Interviewer: The target is a DNA-binding transcriptional LysR family regulator from Pseudomonadota.

Target sequence: MHFDFIDLRLFIAVVEAGSITAGADRACLSLASASARIRGLEQQAGVQLLTRNSRGVHPTTAGECLLHHARQLLQQTARLQGEMSEYAQNACELRIIANTVATAAFLPELLADFLVLHPQMKIVLEEMPSTAIAQAVIEQTADIGIVADHADTRGLQRYPFRDDKLVVVIPHDHPLSAQTSVTFPQALSYDFIGLARDSALQQHLSQQALRLGRAIRFRAQVNSVEVICRMVGRGAGIAIVPHEIARHLPANRLHFIALAEPWAVRQLAIVVRQFALLPLPAQQLVTFLRQQA

Starting minibinder: MRRRLWIMYVYKSPRSGRYIVNVYIEEGDDGSDDVSDEEFGSYFFDSEEQARRAVEVLVRRYGLKLRRVSYLNGVYTFYFSD

Modelled complex:
Amino acid sequence: MHFDFIDLRLFIAVVEAGSITAGADRACLSLASASARIRGLEQQAGVQLLTRNSRGVHPTTAGECLLHHARQLLQQTARLQGEMSEYAQNACELRIIANTVATAAFLPELLADFLVLHPQMKIVLEEMPSTAIAQAVIEQTADIGIVADHADTRGLQRYPFRDDKLVVVIPHDHPLSAQTSVTFPQALSYDFIGLARDSALQQHLSQQALRLGRAIRFRAQVNSVEVICRMVGRGAGIAIVPHEIARHLPANRLHFIALAEPWAVRQLAIVVRQFALLPLPAQQLVTFLRQQA
Amino acid sequence: MRRRLWIMYVYKSPRSGRYIVNVYIEEGDDGSDDVSDEEFGSYFFDSEEQARRAVEVLVRRYGLKLRRVSYLNGVYTFYFSD
């Protein structure tokens, strides 16, 4: 009897679904392909494996025999693959260097999930400005870097990671709340609560203001997006912050408004020296981080 | 439209004594016999509780919906759609 494991999975799916149409769908086959495969199994067995009545499609006595053995064969295949993969298992420490947004908004939950899946691994996560991350990866002080899309990553491989947006944060009753989006020149007419002078985000915003021949008027400069949002919520000023950090904070009396500037959307990327030459655990982590959830 | 079936086999290895979660994804294209059957990953744990937690992480992360569970000869088989 000649069959493949797709035939066996299909047969199980058809029996469990009670119809060839639903079973084909579960097995990721067209109805035509599934029907042909079932007929091929019956031809090779020399007997019918399925029958139809008012309750749907059911196995015959021979079909029940095939069902029992198909399940066992598929389980044994999984055991073979699992046991062979066990020889490839590695324990190691992985070093990741990432910018503020990746570190605060995206990586904690992803890395926690990865560590649950790989209990033998350890992760060291360090936050650095995007301008320094690429060099740290080149110099091998980290295996994996996460940078903004404008960082110079020459000599490194890049993979898309996540999008990050800057938004304007205003108090609930602010004049700008009538708008669905705001330009940077419009926002500059108001007083700001900003991050500290050495913040990469704050330096970026100051450079954008300088390109307009303007300066940001600060009412305060503080050390975290959380403190900014609390002060803005009390009416002390407005701010421009990463949406992904701010949206998870207690948003008491706050509105987020889109910043209508091309530079307001930043694409984050994973950078490595050369993926194929990474240790297997580092390859696993990069693959895990690249998967969209 | 791509159709994906996630299959997870969960069992204790008789050789190592560790708990294994082996994950496959089957994908099919419309109207053809071209169905890919790819091992998504293999995960190894010192306890059954760790293995159960790993399955929960995979279900949450990939938005999986349980379709069927079976148990045969010491192996749990979980079938999911995404």

All structures and binding effects here are predicted, not measured.

What do Ile7Asn and Leu58Asn do to the binder?

Designer: They are expected to hurt badly, leaving no reliable bound structure. Ile7 originally rests against target Arg9, and Leu58 against target Leu117. Asparagine may be too polar for these spots, but either edit could be responsible.

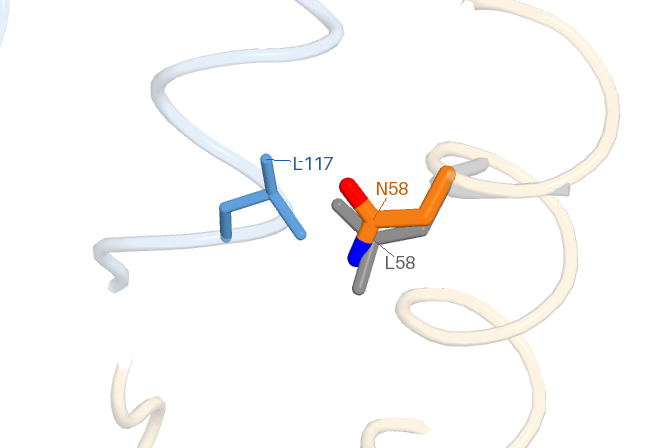
Leu58Asn beside target Leu117, with the old side chain gray, the new one orange and target residues blue. These views use one predicted model apiece and draw its polar contacts as dashes; some don't hold up in repeat predictions, and the text doesn't count them.

Interviewer: And Arg61His, in the binder's helix?

Designer: It ranks higher and becomes the current lead. Histidine keeps arginine's hydrogen bond to the target's Phe288 backbone and lies against Phe288 and Gln291, though bonds to Gln291 go. Being mostly neutral, it probably relieves repulsion from nearby target Arg162.

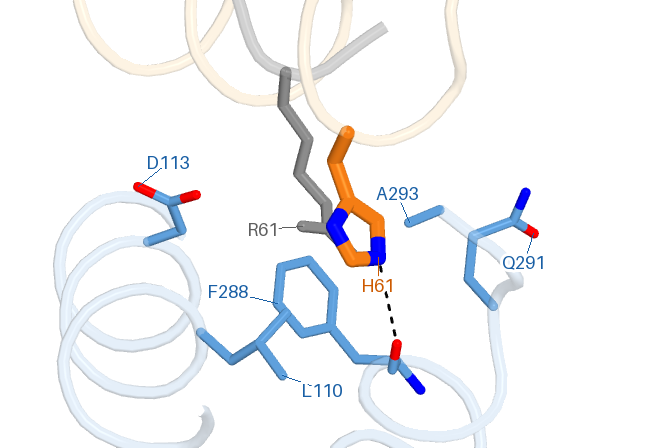
Arg61His with target Leu110, Asp113, Phe288 and Gln291.

Interviewer: What about Glu39Leu with Val75Met?

Designer: The modelled interaction gets stronger, so both carry forward. Position 39 trades a hydrogen bond to target Ser85 for contact with Gln81. Valine meets only target Gln75, while the longer methionine also reaches Ala78 and Arg79. Either strand edit could supply the gain.

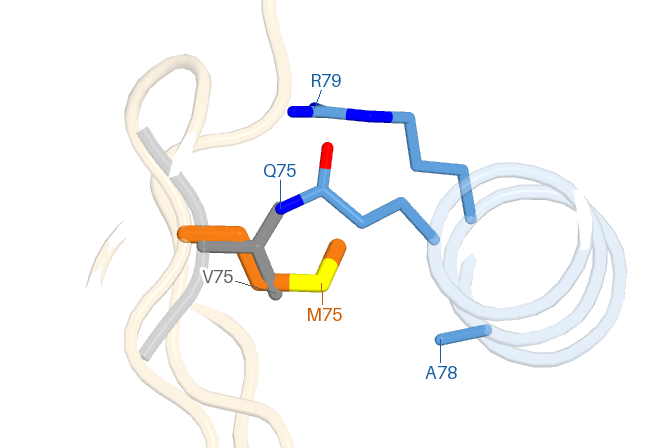
Val75Met with target Gln75, Ala78 and Arg79.

Interviewer: How does Tyr11Phe fare?

Designer: It ranks about level and is not kept. The strand's tyrosine hydrogen-bonds to the target backbone at Ala78 and Arg79. Phenylalanine loses those bonds but touches both residues, suggesting the hydroxyl is dispensable.

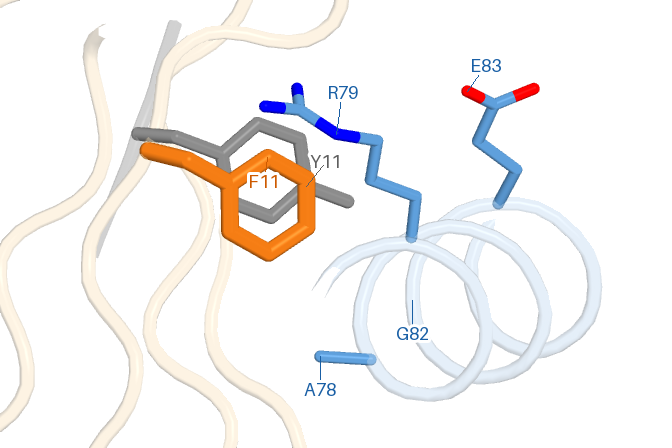
Tyr11Phe with target Ala78, Arg79, Gly82 and Glu83.

Interviewer: And Glu26Leu, on the neighbouring strand?

Designer: This is predicted to strengthen binding and joins the current lead. Glutamate's salt bridge to target Arg9 goes, but leucine still touches Arg9 and adds Ala27 and Cys28. Covering that nonpolar patch apparently outweighs the charge pair. Binder Tyr24 also gains a hydrogen bond to target Gln81.

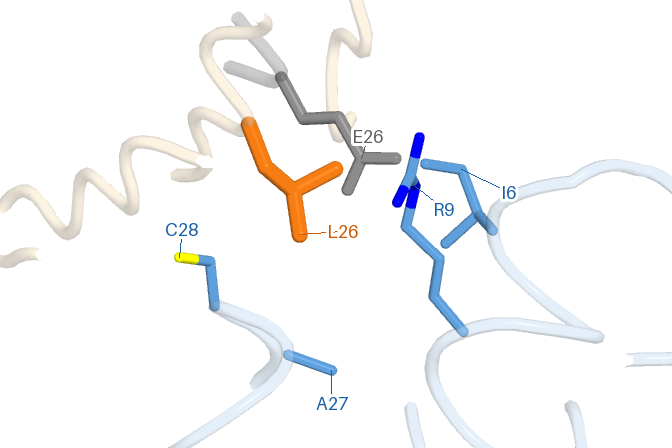
Glu26Leu with target Ile6, Arg9, Ala27 and Cys28.

Interviewer: What happens with Ser16Leu and Tyr24Leu?

Designer: The mutant ranks lower and is dropped. In the loop, Leu16 touches target Glu83 and Glu86 but loses serine's hydrogen bond to Glu86. Leu24 only grazes target Arg9 and Gln81, giving up tyrosine's contact with Ala78 and bond to Gln81. Either loss could matter.

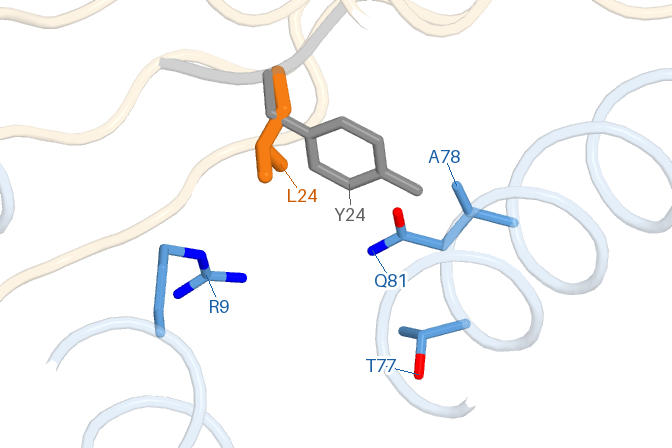
Tyr24Leu with target Arg9, Thr77, Ala78 and Gln81.

Interviewer: Take Arg3Lys, Arg15Tyr, Arg18Asn and Val35Leu together.

Designer: They are predicted to weaken binding, so none stays. Lys3 still pairs with target Asp25 but loses Cys28 and Leu29. Positions 15 and 18 give up salt bridges to target Glu83 and Glu86, retaining a contact and a hydrogen bond respectively. Leu35 meets target Ile6 and Leu29 as valine does. Lost charge pairing is a plausible cause, though no edit is isolated.

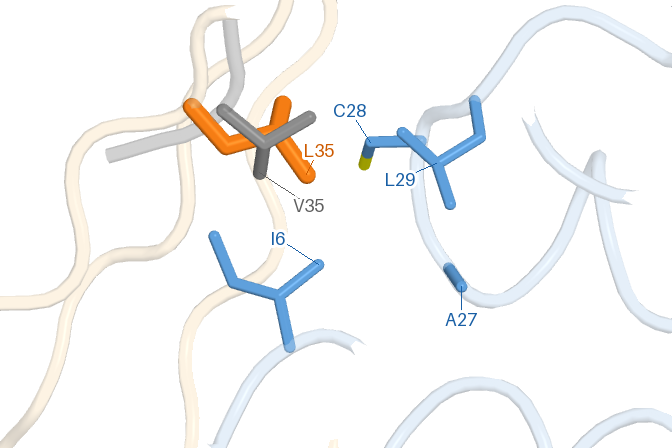
Val35Leu with target Ile6, Ala27, Cys28 and Leu29.

Interviewer: What about Ala54Phe, in the helix?

Designer: The modelled interaction gets much weaker, and alanine stays. It only skims target Val116 and Leu117. Phenylalanine reaches Leu117 and Pro119, but binder Tyr43 loses Leu117, and Tyr24 loses target Ala78 and Gln81. The ring probably crowds the interface and shifts the binder.

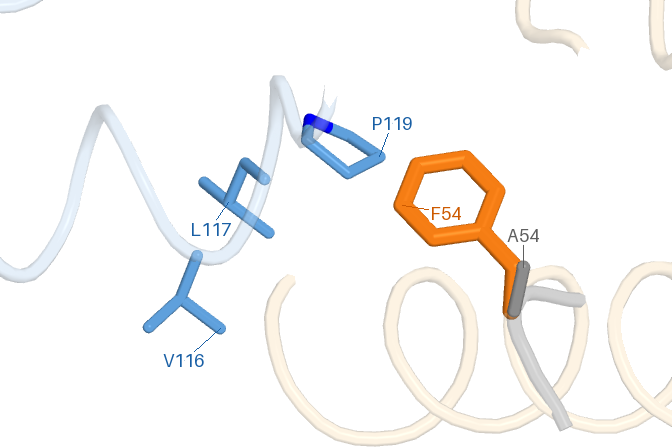
Ala54Phe with target Val116, Leu117 and Pro119, the old binder laid onto the new pose.

Interviewer: And Tyr9Val, on the first strand?

Designer: Predicted binding is essentially unchanged, so tyrosine stays. Valine loses the hydrogen bond to target Arg9 and hardly reaches Ala78. Binder Met75 picks up contact with Ala78, which may compensate.

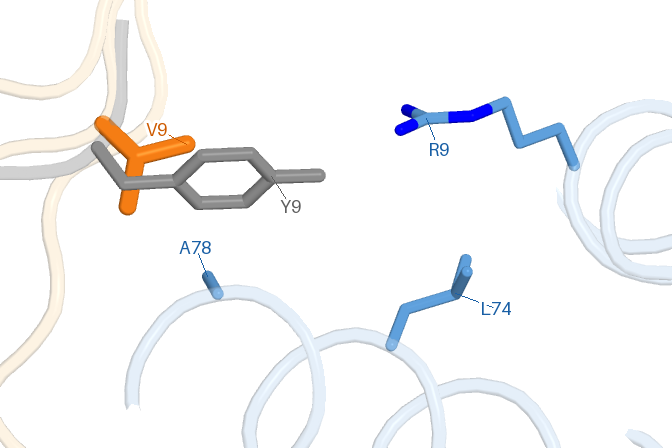
Tyr9Val with target Arg9, Leu74 and Ala78.

Interviewer: Does Asp30Leu change anything?

Designer: It ranks much the same and is left out. Aspartate brushes target Ser30, whereas leucine leans on Leu29. A nonpolar contact from this loop seems to add little.

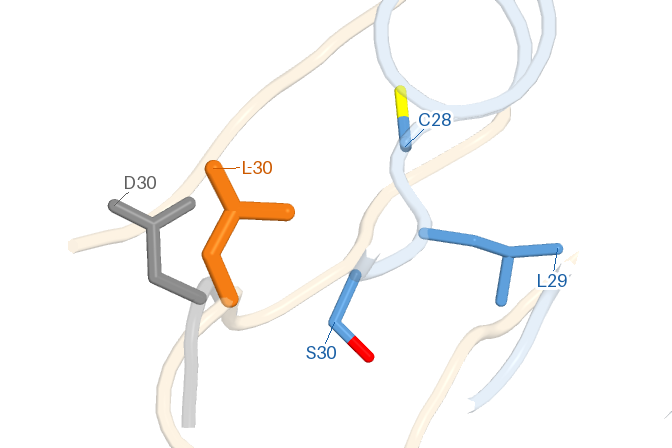
Asp30Leu with target Cys28, Leu29 and Ser30.

Interviewer: How about Leu5Lys, Ser13Asn, Leu72Phe and Gly74Asp?

Designer: Together they are expected to help, and all enter the current lead. Leu5 and Ser13 scarcely meet the target. Lys5 forms a salt bridge with target Asp25, which binder Arg3 gives up, and lies along Arg26 and Cys28. Asn13 touches target Glu83 and hydrogen-bonds to Glu86. Phe72 keeps leucine's contacts with target Arg71 and Gln75 and adds Gln72, while Asp74 just brushes Arg79. The credit cannot be divided.

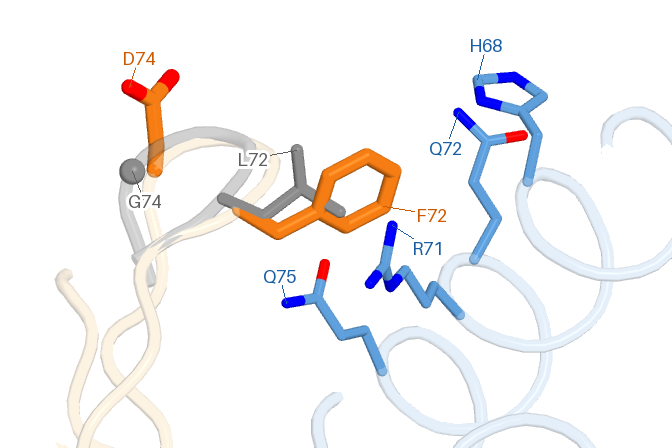
Leu72Phe and Gly74Asp with target His68, Arg71, Gln72 and Gln75.

Interviewer: What does Arg53Pro do in the helix?

Designer: The modelled interaction holds steady, and arginine stays. Proline largely gives up contact with target Val116, but binder Ala54 settles against Val116 and Leu117, perhaps offsetting that.

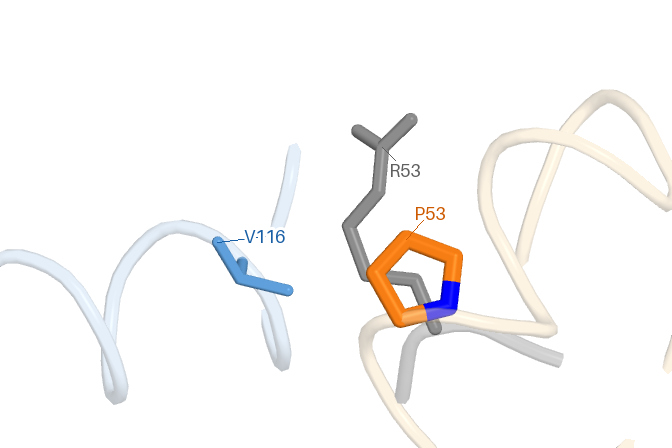
Arg53Pro with target Val116.

Interviewer: And Val57Asn, a turn along?

Designer: That is expected to hurt and is discarded. Valine nestles among target Asp113, Val116 and Leu117, and asparagine makes only glancing contact with them. A polar amide probably suits this largely greasy patch poorly.

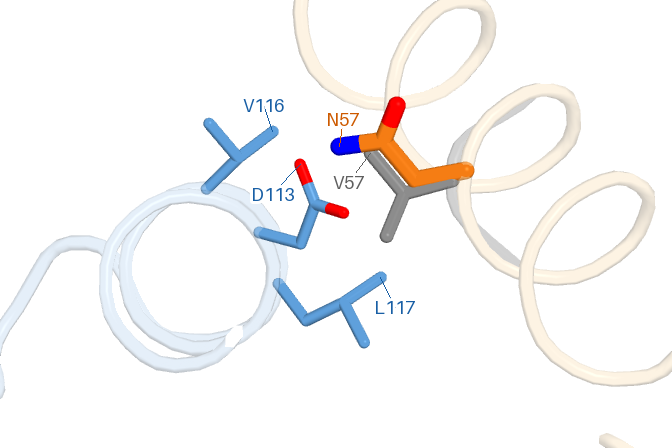
Val57Asn with target Asp113, Val116 and Leu117.

Interviewer: What about Tyr43Leu, on the third strand?

Designer: It ranks far lower, so tyrosine remains. The ring spans target Leu117 and His118, while leucine reaches only Leu117. Binder Leu26 also loses target Cys28. Tyrosine's reach and flat face seem important.

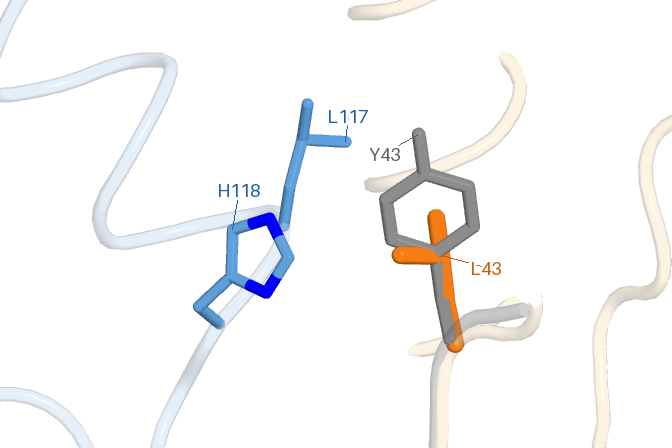
Tyr43Leu with target Leu117 and His118.

Interviewer: How does Leu58Phe compare?

Designer: Predicted binding is about equal, and leucine is kept. Both touch target Leu117, so this helix position apparently accepts either hydrophobic shape.

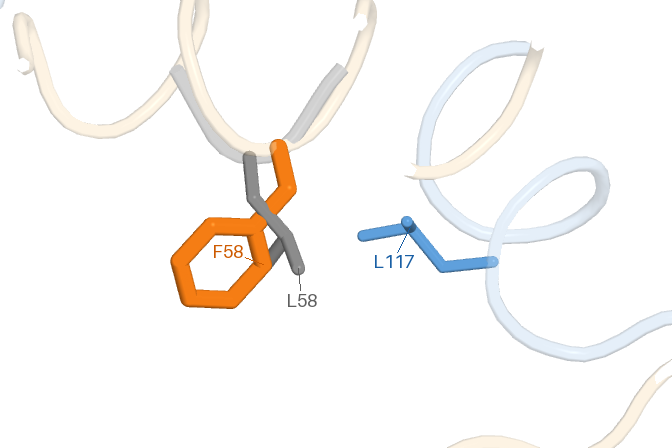
Leu58Phe with target Leu117.

Interviewer: And Asp37Trp?

Designer: It ranks alongside the current lead without replacing it. Tryptophan lies against target Arg9 but loses aspartate's salt bridge, and binder Tyr9 and Leu26 lose their hold on that arginine. An aromatic ring beside a positive charge may make up the difference.

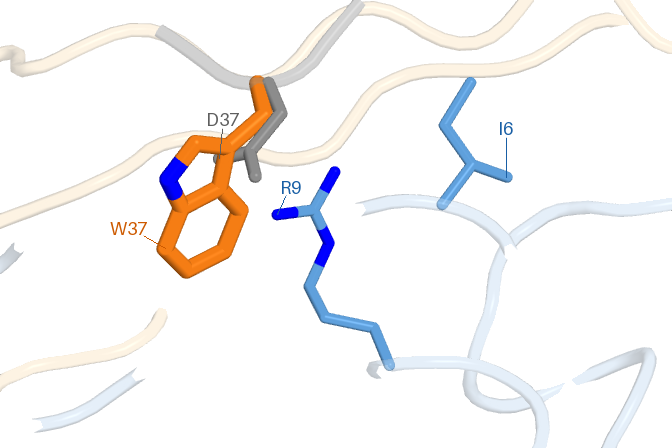
Asp37Trp with target Ile6 and Arg9.

Interviewer: What of Ile7Glu, Arg18His, Asp33Thr and Phe44Tyr?

Designer: They are predicted to weaken binding sharply and are dropped. In the current lead, Ile7 touches target Arg9, Arg18 touches Glu86, Asp33 hydrogen-bonds to Ser33, and Phe44 covers Ser85, Glu86 and Gln89. The mutant has no dependable bound structure, so contacts cannot identify the cause. Both mutants that make Ile7 polar end this way, but both carry other edits.

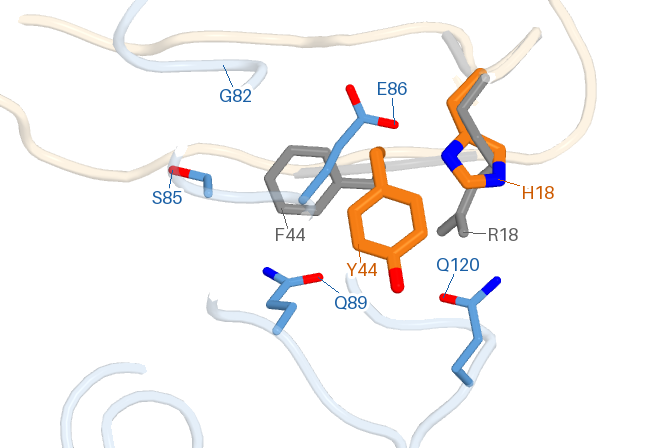
Phe44Tyr and Arg18His with target Gly82, Ser85, Glu86, Gln89 and Gln120.

Interviewer: Which design comes out best?

Designer: The one combining Leu5Lys, Ser13Asn, Glu26Leu, Glu39Leu, Arg61His, Leu72Phe, Gly74Asp and Val75Met. It ranks far higher than the start, with a confidently predicted interface.

Final sequence: MRRRKWIMYVYKNPRSGRYIVNVYILEGDDGSDDVSDELFGSYFFDSEEQARRAVEVLVRHYGLKLRRVSYFNDMYTFYFSD

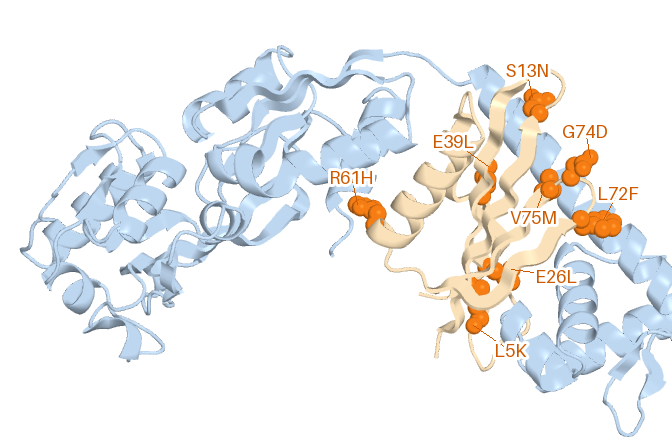
The final complex, with the target pale blue, the binder pale orange and changed side chains as orange spheres.

Interviewer: What does this target want from a binder?

Designer: The predictions favor close nonpolar cover of target Val116, Leu117 and His118: tyrosine at binder position 43, valine at 57, leucine or phenylalanine at 58, and a small residue at 54. They prefer histidine to arginine at 61, near target Phe288 and Arg162, and leucine to glutamate at 26, beside target Ala27 and Cys28.

Evidence from combined edits is less certain. It favors Met75, Phe72 and Tyr24 along the target helix from Arg71 to Gln81, Lys5 facing target Asp25, and positive or hydrogen-bonding side chains at 13, 15, 16 and 18 facing target Glu83 and Glu86. Binder positions 9, 11, 30, 37 and 53 each tolerate a substitution.

The predictions argue against a bulky ring at 54, a polar amide at 57, shortening Tyr43 and, more tentatively, polar replacements for Ile7 or Leu58.